Interviewer: Which surface of the target does this minibinder cover?

Designer: On the target, a DUF4440 domain-containing protein, it covers the end of a helix, the loop that follows, and neighbouring strands and loops.

Interviewer: The target sequence is: MSDIEEIKQIIADVERGFNTNDAALMNKHLAPDAAVVNVVGARLAGLAEIMASSEQGLAGPLRDQYARYVVRDVRFVRPDVALAYKEAYAITADGGPIDSDHTMCALYVLVKENGRWLITARQNTLVPR

The 63-residue binder starts as: MSPRERRLREQGEKLVRYFRENPDVFPKYGNLEALVRYLLSFSTGLGEDDAEFVARYVLRELK

Predicted starting complex, target first:
């Protein structure tokens, strides 16, 4: 599997975790010291804090919500450091589009350690359409 | 009611059920501004107007 294919599979696991309310799958590829900055600018630092937030979200406000993720670009700033640009579109449970006045996008920062790519940072942004 | 408003109401109904099943969580978000920020803080994809619609529905149902 190429580096690009692995990075896309990592983001596909995030998508599948979100769509199945599975916080463990959603965060499977995070480095232990990863950080996420959410839409309101709060920084969640470390896997434990990110996991707790994901569990809360998937139990309540995110439960049974679905999204299609599209990786628009992957850039290697070093052989072992990558930036992935992802867009997210709300869908129904059966995959139909939802008319919304916003989309989501995210910047992922990934590092390759011991032959394996891990997410070390994610920045989420709410985008007006 | 439009299809968009129906989806937002359904989302609100799910959140009402969540707060009823988890009563220790709701008091933190029992006012409009706090509940809107709560909804925006997760990657729900809701804009501010839609988050307010859902929040107002939830507060009405739980009062």
């Amino acid at each position: 599997m190429s580096d690009i294919e692995e990075i896309k599979q990592i983001i596909a696991d995030v998508e599948r975790g979100f769509n199945t309310n599975d916080a463990a799958l959603m965060n499977k590829h995070l480095a232990p010291d990863a950080a996420v900055v959410n839409v309101v600018g709060a920084r969640l630092a470390g896997l434990a804090e990110i996991m707790a937030s994901s569990e809360q979200g998937l139990a309540g406000p995110l439960r049974d919500q679905y999204a299609r993720y599209v990786v628009r670009d992957v850039r290697f700033v070093r052989p072992d450091v990558a930036l992935a640009y992802k867009e997210a579109y709300a869908i129904t449970a059966d995959g139909g589009p939802i008319d919304s006045d916003h989309t989501m996008c995210a910047l992922y920062v990934l590092v390759k350690e011991n032959g394996r790519w891990l997410i070390t940072a994610r920045q989420n942004t709410l985008v007006p359409r | 009611m439009s299809p968009r408003e129906r989806r937002l109401r359904e989302q609100g109904e799910k959140l009402v059920r969540y707060f009823r099943e988890n009563p220790d969580v709701f008091p933190k978000y029992g006012n409009l501004e706090a509940l809107v920020r709560y909804l925006l803080s997760f990657s729900t994809g809701l804009g501010e107007d839609d988050a307010e619609f859902v929040a107002r529905y939830v507060l009405r149902e739980l009062k």

What is the evidence?

Designer: Every structure and binding outcome here is computed, not measured. Each candidate alters the best design so far, the template, and its changes carry forward only if it does better.

Interviewer: How does arginine 4 to lysine with leucine 46 to isoleucine stack up against the start?

Designer: Roughly level in predicted binding. In helix 1, Lys4 keeps the positive charge and the salt bridge to target Asp101. Loop residue 46 only grazes the target either way.

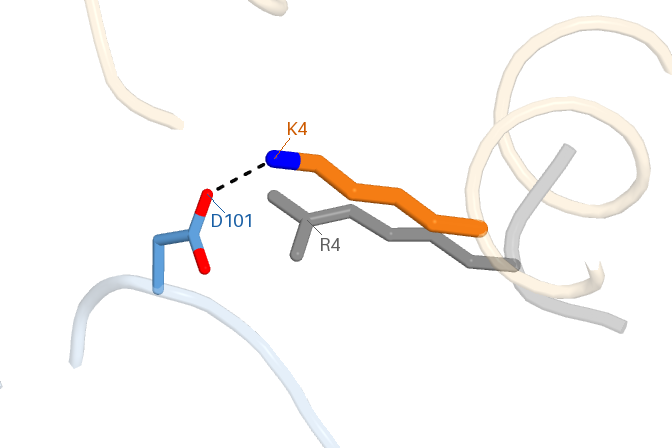
Arginine 4 to lysine beside target Asp101, with the old side chain gray, the new orange and target residues blue. Here and below, any dashes link polar atoms that lie close in one sampled model; a bond that most other predictions lack is treated as absent in the text.

Interviewer: Are arginine 4 to lysine, glutamine 11 to glutamate and tyrosine 18 to asparagine tolerated?

Designer: No, predicted affinity falls sharply, and no reliable pose emerges. Losing the helix 1 ring that rests on target Ala59 and Gly60 may be responsible, though Glu11 could contribute.

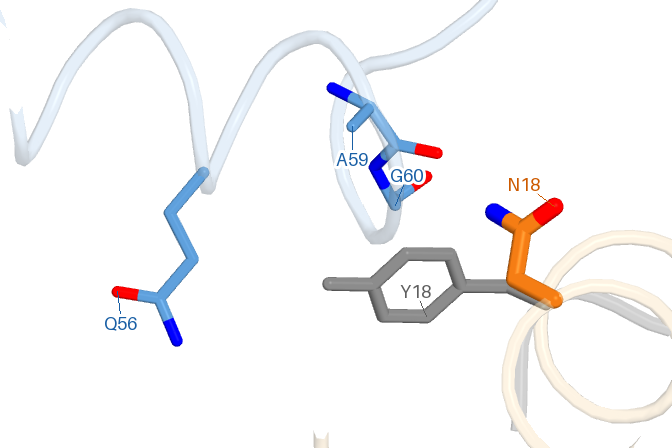
Tyrosine 18 to asparagine, overlaid on the template's pose, near target Gln56, Ala59 and Gly60.

Interviewer: What is the net effect of arginine 37 to lysine with phenylalanine 42 to leucine?

Designer: Essentially none on modelled binding, though the pose shifts. In helix 3, Lys37 still meets target Val40. The smaller Leu42 only skims the surface, where phenylalanine covers target Gln56, Gly57, Pro61 and Leu62.

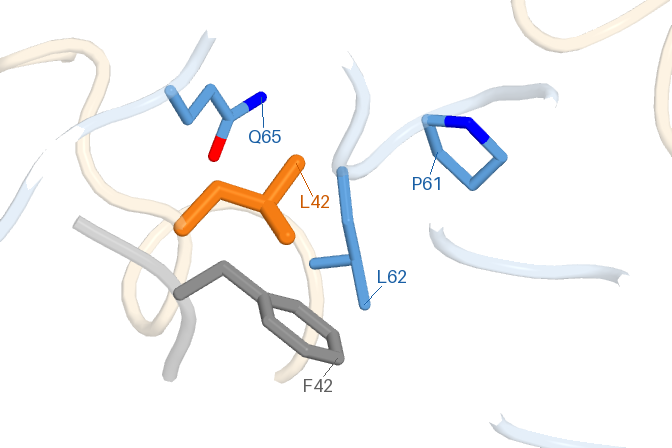
Phenylalanine 42 to leucine, with the old binder overlaid on the new pose, near target Pro61, Leu62 and Gln65.

Interviewer: Does arginine 37 to lysine with leucine 40 to glutamate hurt or help?

Designer: It hurts predicted binding badly, leaving the binder's placement uncertain. Since Lys37 is tolerated in the previous candidate, I suspect Glu40, which puts a helix 3 charge beside the target's nonpolar Val39 and Val40.

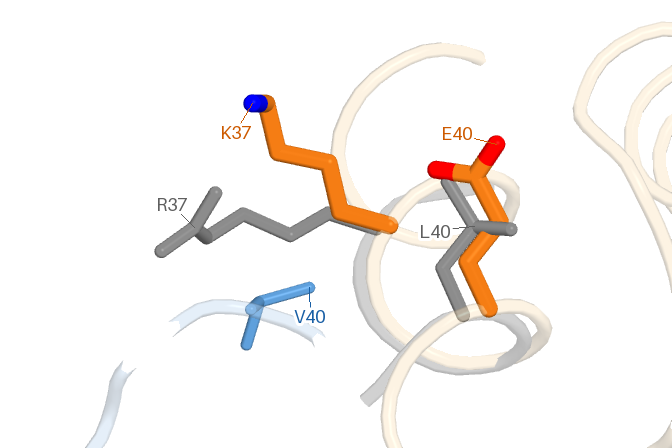
Leucine 40 to glutamate and arginine 37 to lysine, overlaid on the template's pose, near target Val40.

Interviewer: Any binding benefit from arginine 17 to glutamate with serine 41 to alanine?

Designer: Yes, a predicted benefit, so this becomes the template. Arg17 has no steady partner, whereas Glu17 pairs with the positive target Arg63. Further salt bridges join binder Glu21 to target Arg63 and binder Lys14 to target Asp64. Ala41 loses a backbone hydrogen bond to target Asn38. Charge matching along helix 1 may explain the gain, but neither change is isolated.

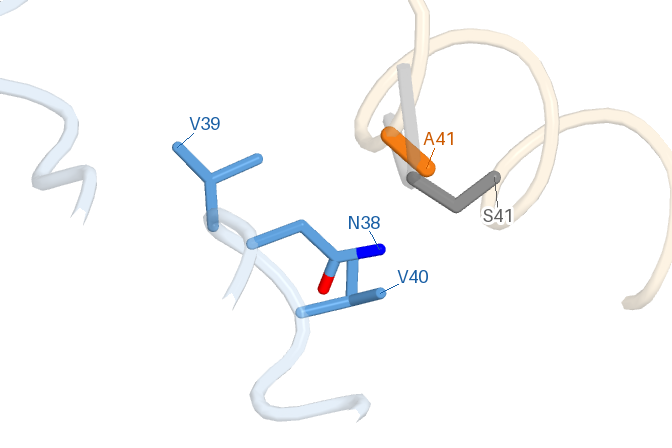
Serine 41 to alanine beside target Asn38, Val39 and Val40.

Interviewer: Does tyrosine 18 to lysine with leucine 40 to methionine weaken or strengthen the association?

Designer: It greatly weakens the predicted association, with no dependable pose. The template's Leu40 leans on target Val40, and its Tyr18 on target Ala59 and Gly60. Removing that ring is again a suspect, but Met40 may share the blame.

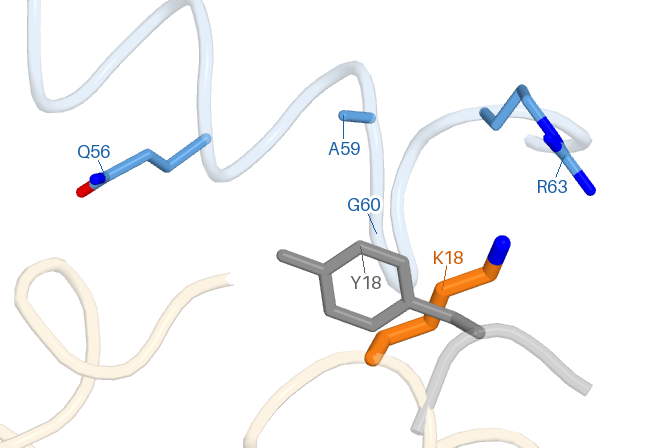
Tyrosine 18 to lysine near target Gln56, Ala59, Gly60 and Arg63.

Interviewer: How does serine 43 to tyrosine with leucine 46 to phenylalanine compare with the template?

Designer: Behind it in predicted binding. Both loop positions start with only glancing contact. Tyr43 adds packing against target Pro61 and Gln65 and a hydrogen bond to the proline's backbone, while Phe46 stays peripheral. Binder Gly45 loses its backbone bond to target Ser100, so the added bulk may displace the loop.

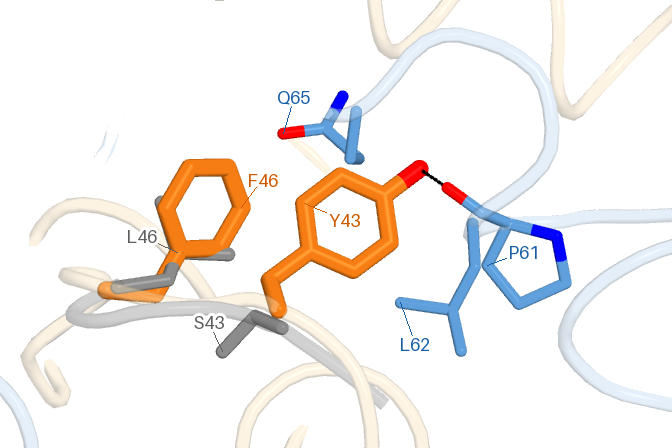
Serine 43 to tyrosine and leucine 46 to phenylalanine, with target Pro61, Leu62 and Gln65.

Interviewer: Are lysine 14 to asparagine and glycine 45 to phenylalanine tolerated?

Designer: Yes, predicted affinity even improves, and both carry forward. In the loop, Phe45 replaces glycine's backbone bond to target Ser100 with packing across the target's strands at Ala67, Ala88, Tyr89, Ala90, Thr103 and Met104. Covering that largely nonpolar patch plausibly helps. So might Asn14, which trades a salt bridge to target Asp64 for a hydrogen bond.

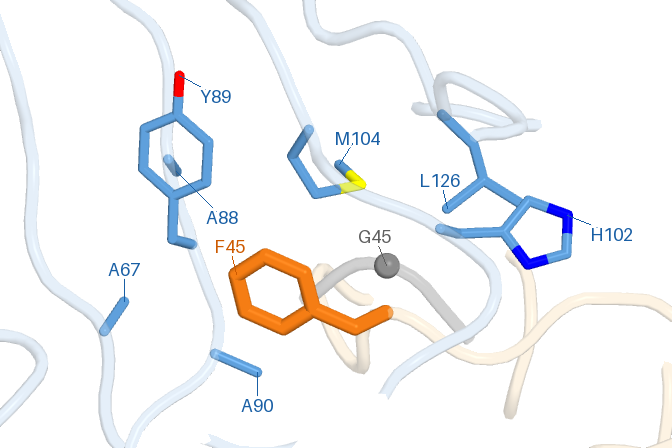
Glycine 45 to phenylalanine among target Ala67, Ala88, Tyr89, Ala90 and Met104.

Interviewer: What is the net result of glutamate 10 to glutamine with phenylalanine 42 to methionine?

Designer: No net effect on computed binding. Position 10, in helix 1, has no lasting contact either way. Met42 remains nonpolar and keeps target Gly57 and Pro61, giving up Leu62.

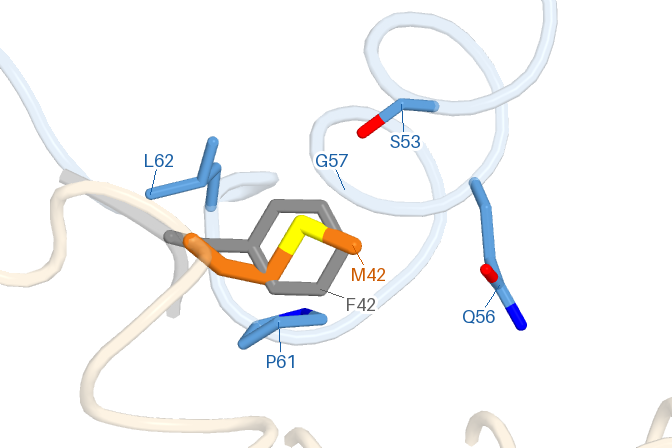
Phenylalanine 42 to methionine near target Gly57, Pro61 and Leu62.

Interviewer: Say whether arginine 7 to tryptophan with glutamate 17 to valine hurts or helps.

Designer: It hurts predicted binding. In helix 1, Trp7 still lies against target Ile98 but loses arginine's hydrogen bond to the backbone of target Asp99. Val17 cannot form the salt bridge to target Arg63. I can't separate their effects.

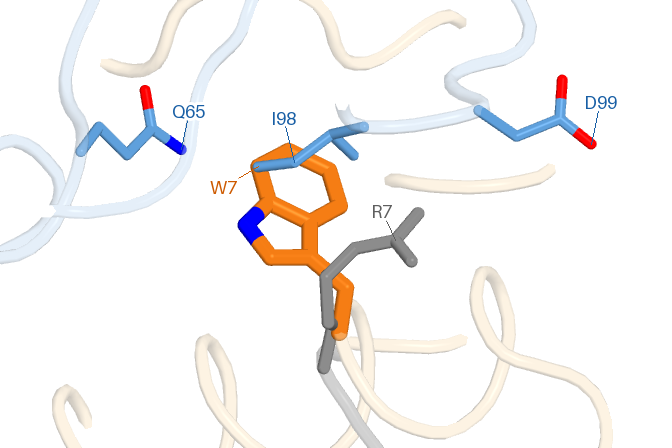
Arginine 7 to tryptophan near target Gln65, Ile98 and Asp99.

Interviewer: Any benefit from arginine 37 to lysine with leucine 40 to tyrosine?

Designer: None, the pair is a predicted liability. Lys37 stays on target Val40, and Tyr40 presses against target Val40 and Leu126, where leucine makes only light contact. Those contacts don't explain the loss.

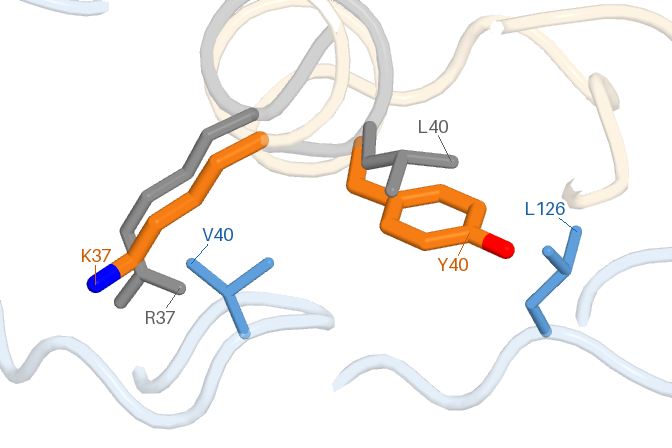
Leucine 40 to tyrosine and arginine 37 to lysine beside target Val40 and Leu126.

Interviewer: Do tyrosine 18 to phenylalanine, valine 25 to isoleucine and alanine 41 to serine weaken or strengthen binding?

Designer: They strengthen it in the prediction, giving a new template. Binder Phe18 sheds the hydroxyl, keeps its ring on target Ala59 and Gly60, and adds Gln56. Ile25, in helix 2, and the restored Ser41 only brush the target. Hydrogen bonds appear from binder Tyr38 to target Gln56 and from binder Asn14 to the target's Arg63 backbone. No single change can claim the gain.

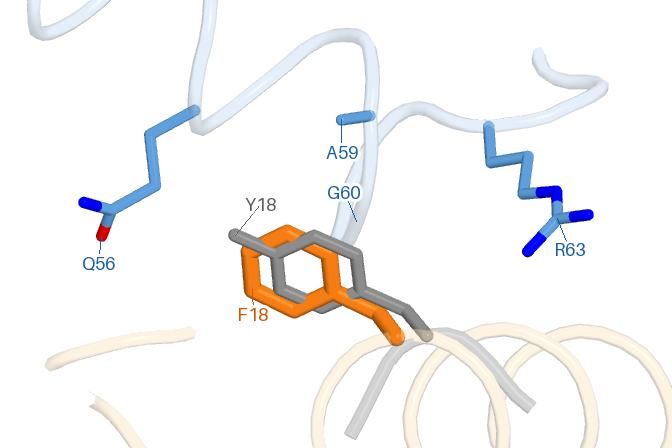
Tyrosine 18 to phenylalanine near target Gln56, Ala59, Gly60 and Arg63.

Interviewer: How does a candidate with glutamate 17 to aspartate, serine 41 to histidine and glycine 47 to serine stack up?

Designer: Far behind in predicted binding. The shorter Asp17 loses the salt bridge to target Arg63, and loop residue 47 stays marginal. His41 gains hydrogen bonds to target Asn38, but binder Asn14 loses its bond to target Asp64. Histidine may be too bulky here, though the cause is unresolved.

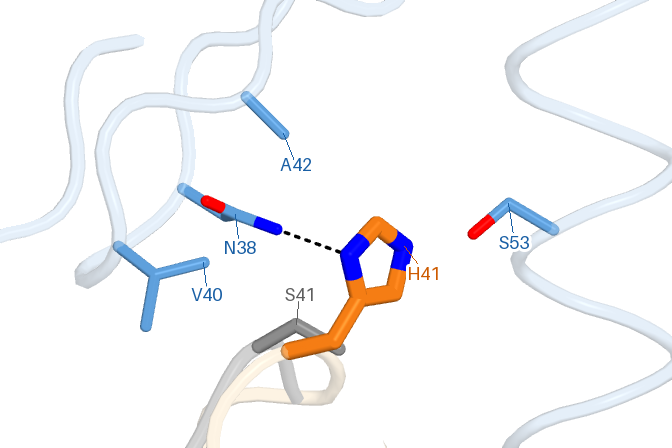
Serine 41 to histidine near target Asn38, Val40, Ala42 and Ser53.

Interviewer: Are leucine 15 to tryptophan, tyrosine 38 to leucine and threonine 44 to tyrosine tolerated?

Designer: No, much predicted affinity is lost. In helix 3, Leu38 gives up tyrosine's hold on target Gln56 and Pro61. In helix 1, Trp15 keeps target Pro61 but loses Gly60. Loop residue 44 moves from target Pro61 to the target's Phe18 and Met104. Together they probably spoil the fit around that proline.

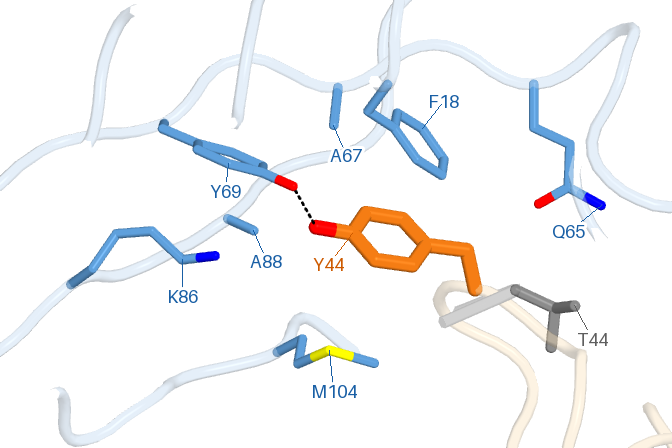
Threonine 44 to tyrosine near target Phe18, Tyr69 and Met104.

Interviewer: What is the net effect of leucine 39 to methionine with phenylalanine 45 to methionine?

Designer: Expected binding is about the same. Position 39, in helix 3, goes from faint contact to nothing steady. Met45 still covers target Ala88, Tyr89, Ala90 and Met104, suggesting that nonpolar bulk serves here even without a ring.

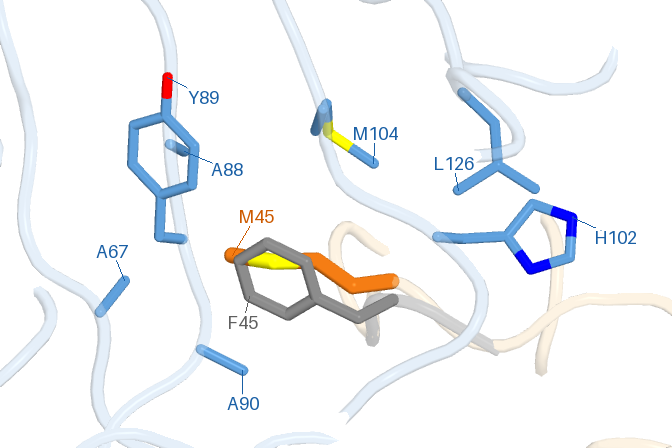
Phenylalanine 45 to methionine among target Ala88, Tyr89, Ala90 and Met104.

Interviewer: Does asparagine 14 to serine with phenylalanine 18 to valine hurt or help?

Designer: It hurts modelled binding. Ser14 keeps the hydrogen bond to target Asp64 but lets go of Arg63. Val18 touches target Gly60 and Arg63, leaving Gln56 and Ala59. The smaller side chains seem to cover this stretch less well.

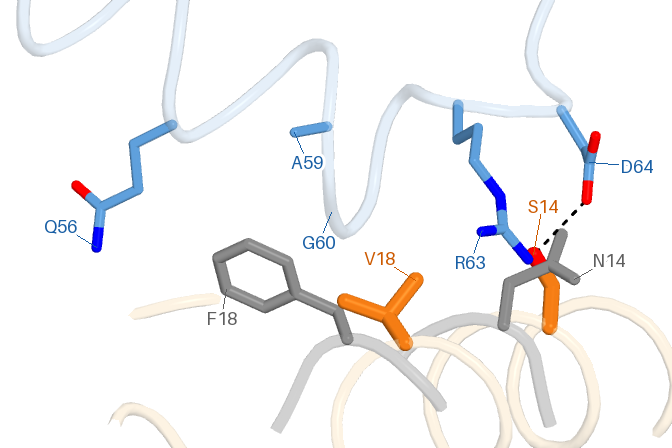
Phenylalanine 18 to valine and asparagine 14 to serine near target Gln56, Ala59, Gly60, Arg63 and Asp64.

Interviewer: Any benefit from arginine 4 to lysine, lysine 28 to glutamate and threonine 44 to glutamate?

Designer: No predicted benefit, no harm. Lys4 still pairs with target Asp101, and position 28, in helix 2, stays off the interface. Glu44 leaves target Pro61 for target Phe18 and Met104, where the cost of burying a charge may offset the new packing.

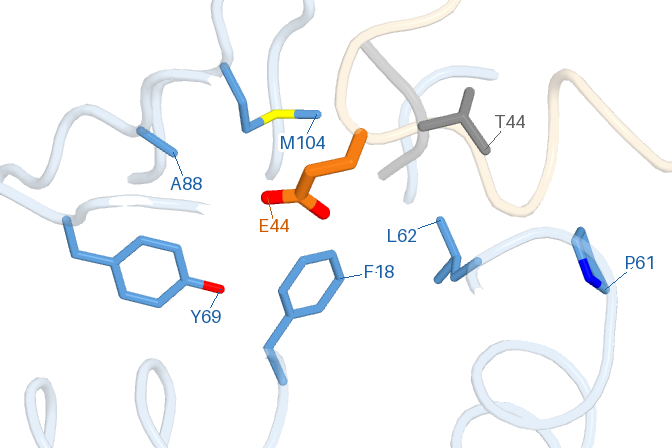
Threonine 44 to glutamate near target Phe18, Pro61, Tyr69 and Met104.

Interviewer: Does glutamate 17 to lysine with phenylalanine 42 to glutamine weaken or strengthen the association?

Designer: Neither, as predicted. Gln42 retains target Pro61 and Leu62 but loses Gly57. Lys17 replaces the salt bridge with a like charge near target Arg63, so that bridge appears dispensable in this template.

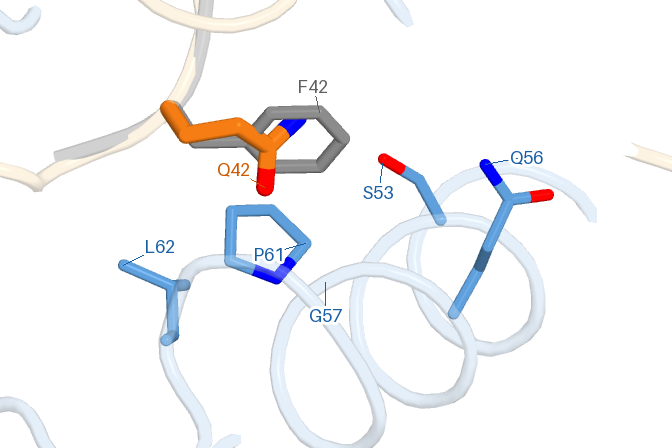
Phenylalanine 42 to glutamine near target Gly57, Pro61 and Leu62.

Interviewer: How does threonine 44 to glutamine with aspartate 50 to serine compare with the template?

Designer: Ahead of it in predicted binding, and both are kept. Gln44 leaves target Pro61 to reach target Phe18 and Met104 without a charge, and hydrogen bonds to target Tyr69. In helix 4, Ser50 replaces a likely repulsion from target Asp101 with a hydrogen bond. Either change could supply the gain.

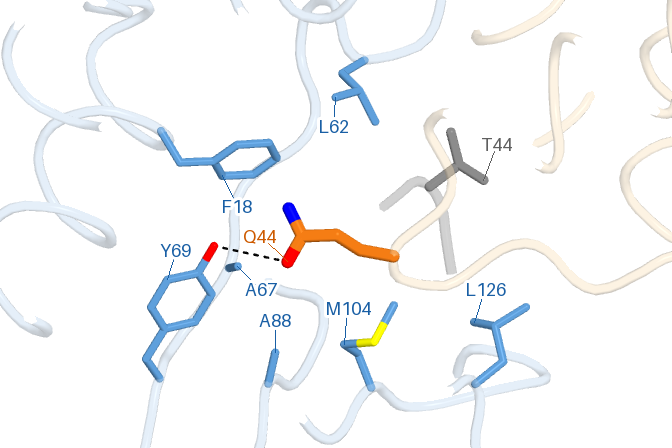
Threonine 44 to glutamine near target Phe18, Tyr69 and Met104.

Interviewer: Which design is best overall?

Designer: That candidate, with a confidently modelled interface and far better predicted binding than the start. It carries Asn14, Glu17, Phe18, Ile25, Gln44, Phe45 and Ser50: MSPRERRLREQGENLVEFFRENPDIFPKYGNLEALVRYLLSFSQFLGEDSAEFVARYVLRELK

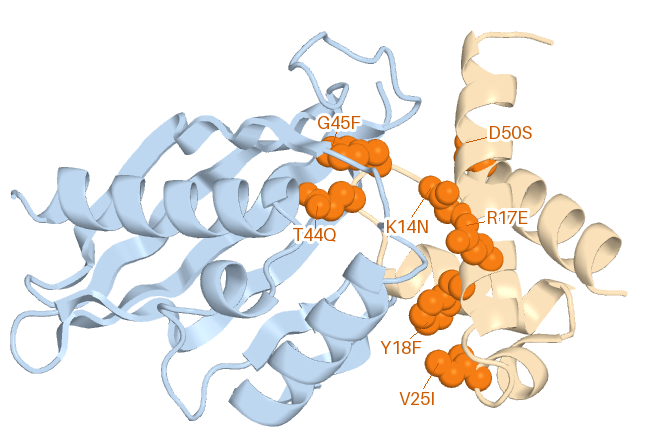
The final complex, with the target pale blue, the binder pale orange and side chains that differ from the start as orange spheres.

Interviewer: So what does this target want from a binder?

Designer: The predictions favor a close fit around target Gln56 through Pro61, supplied by an aromatic ring at binder position 18 together with Leu15 and Tyr38. Over the target's strands, they favor a large nonpolar side chain at 45, either phenylalanine or methionine, beside a neutral glutamine at 44.

Polar partners complete the favored interface: binder Asn14 for target Arg63 and Asp64, binder Arg7 for the target's Asp99 backbone, and a positive residue at 4 with serine at 50 for target Asp101. Binder position 42 is forgiving despite its many contacts, and the salt bridge from 17 looks optional.

The predictions argue against removing the ring at binder position 18, putting glutamate or tyrosine at 40, or introducing bulk at 41 or at 43 and 46 together. Because the changes come in groups, these preferences are inferences, and extra contacts alone don't guarantee better predicted binding.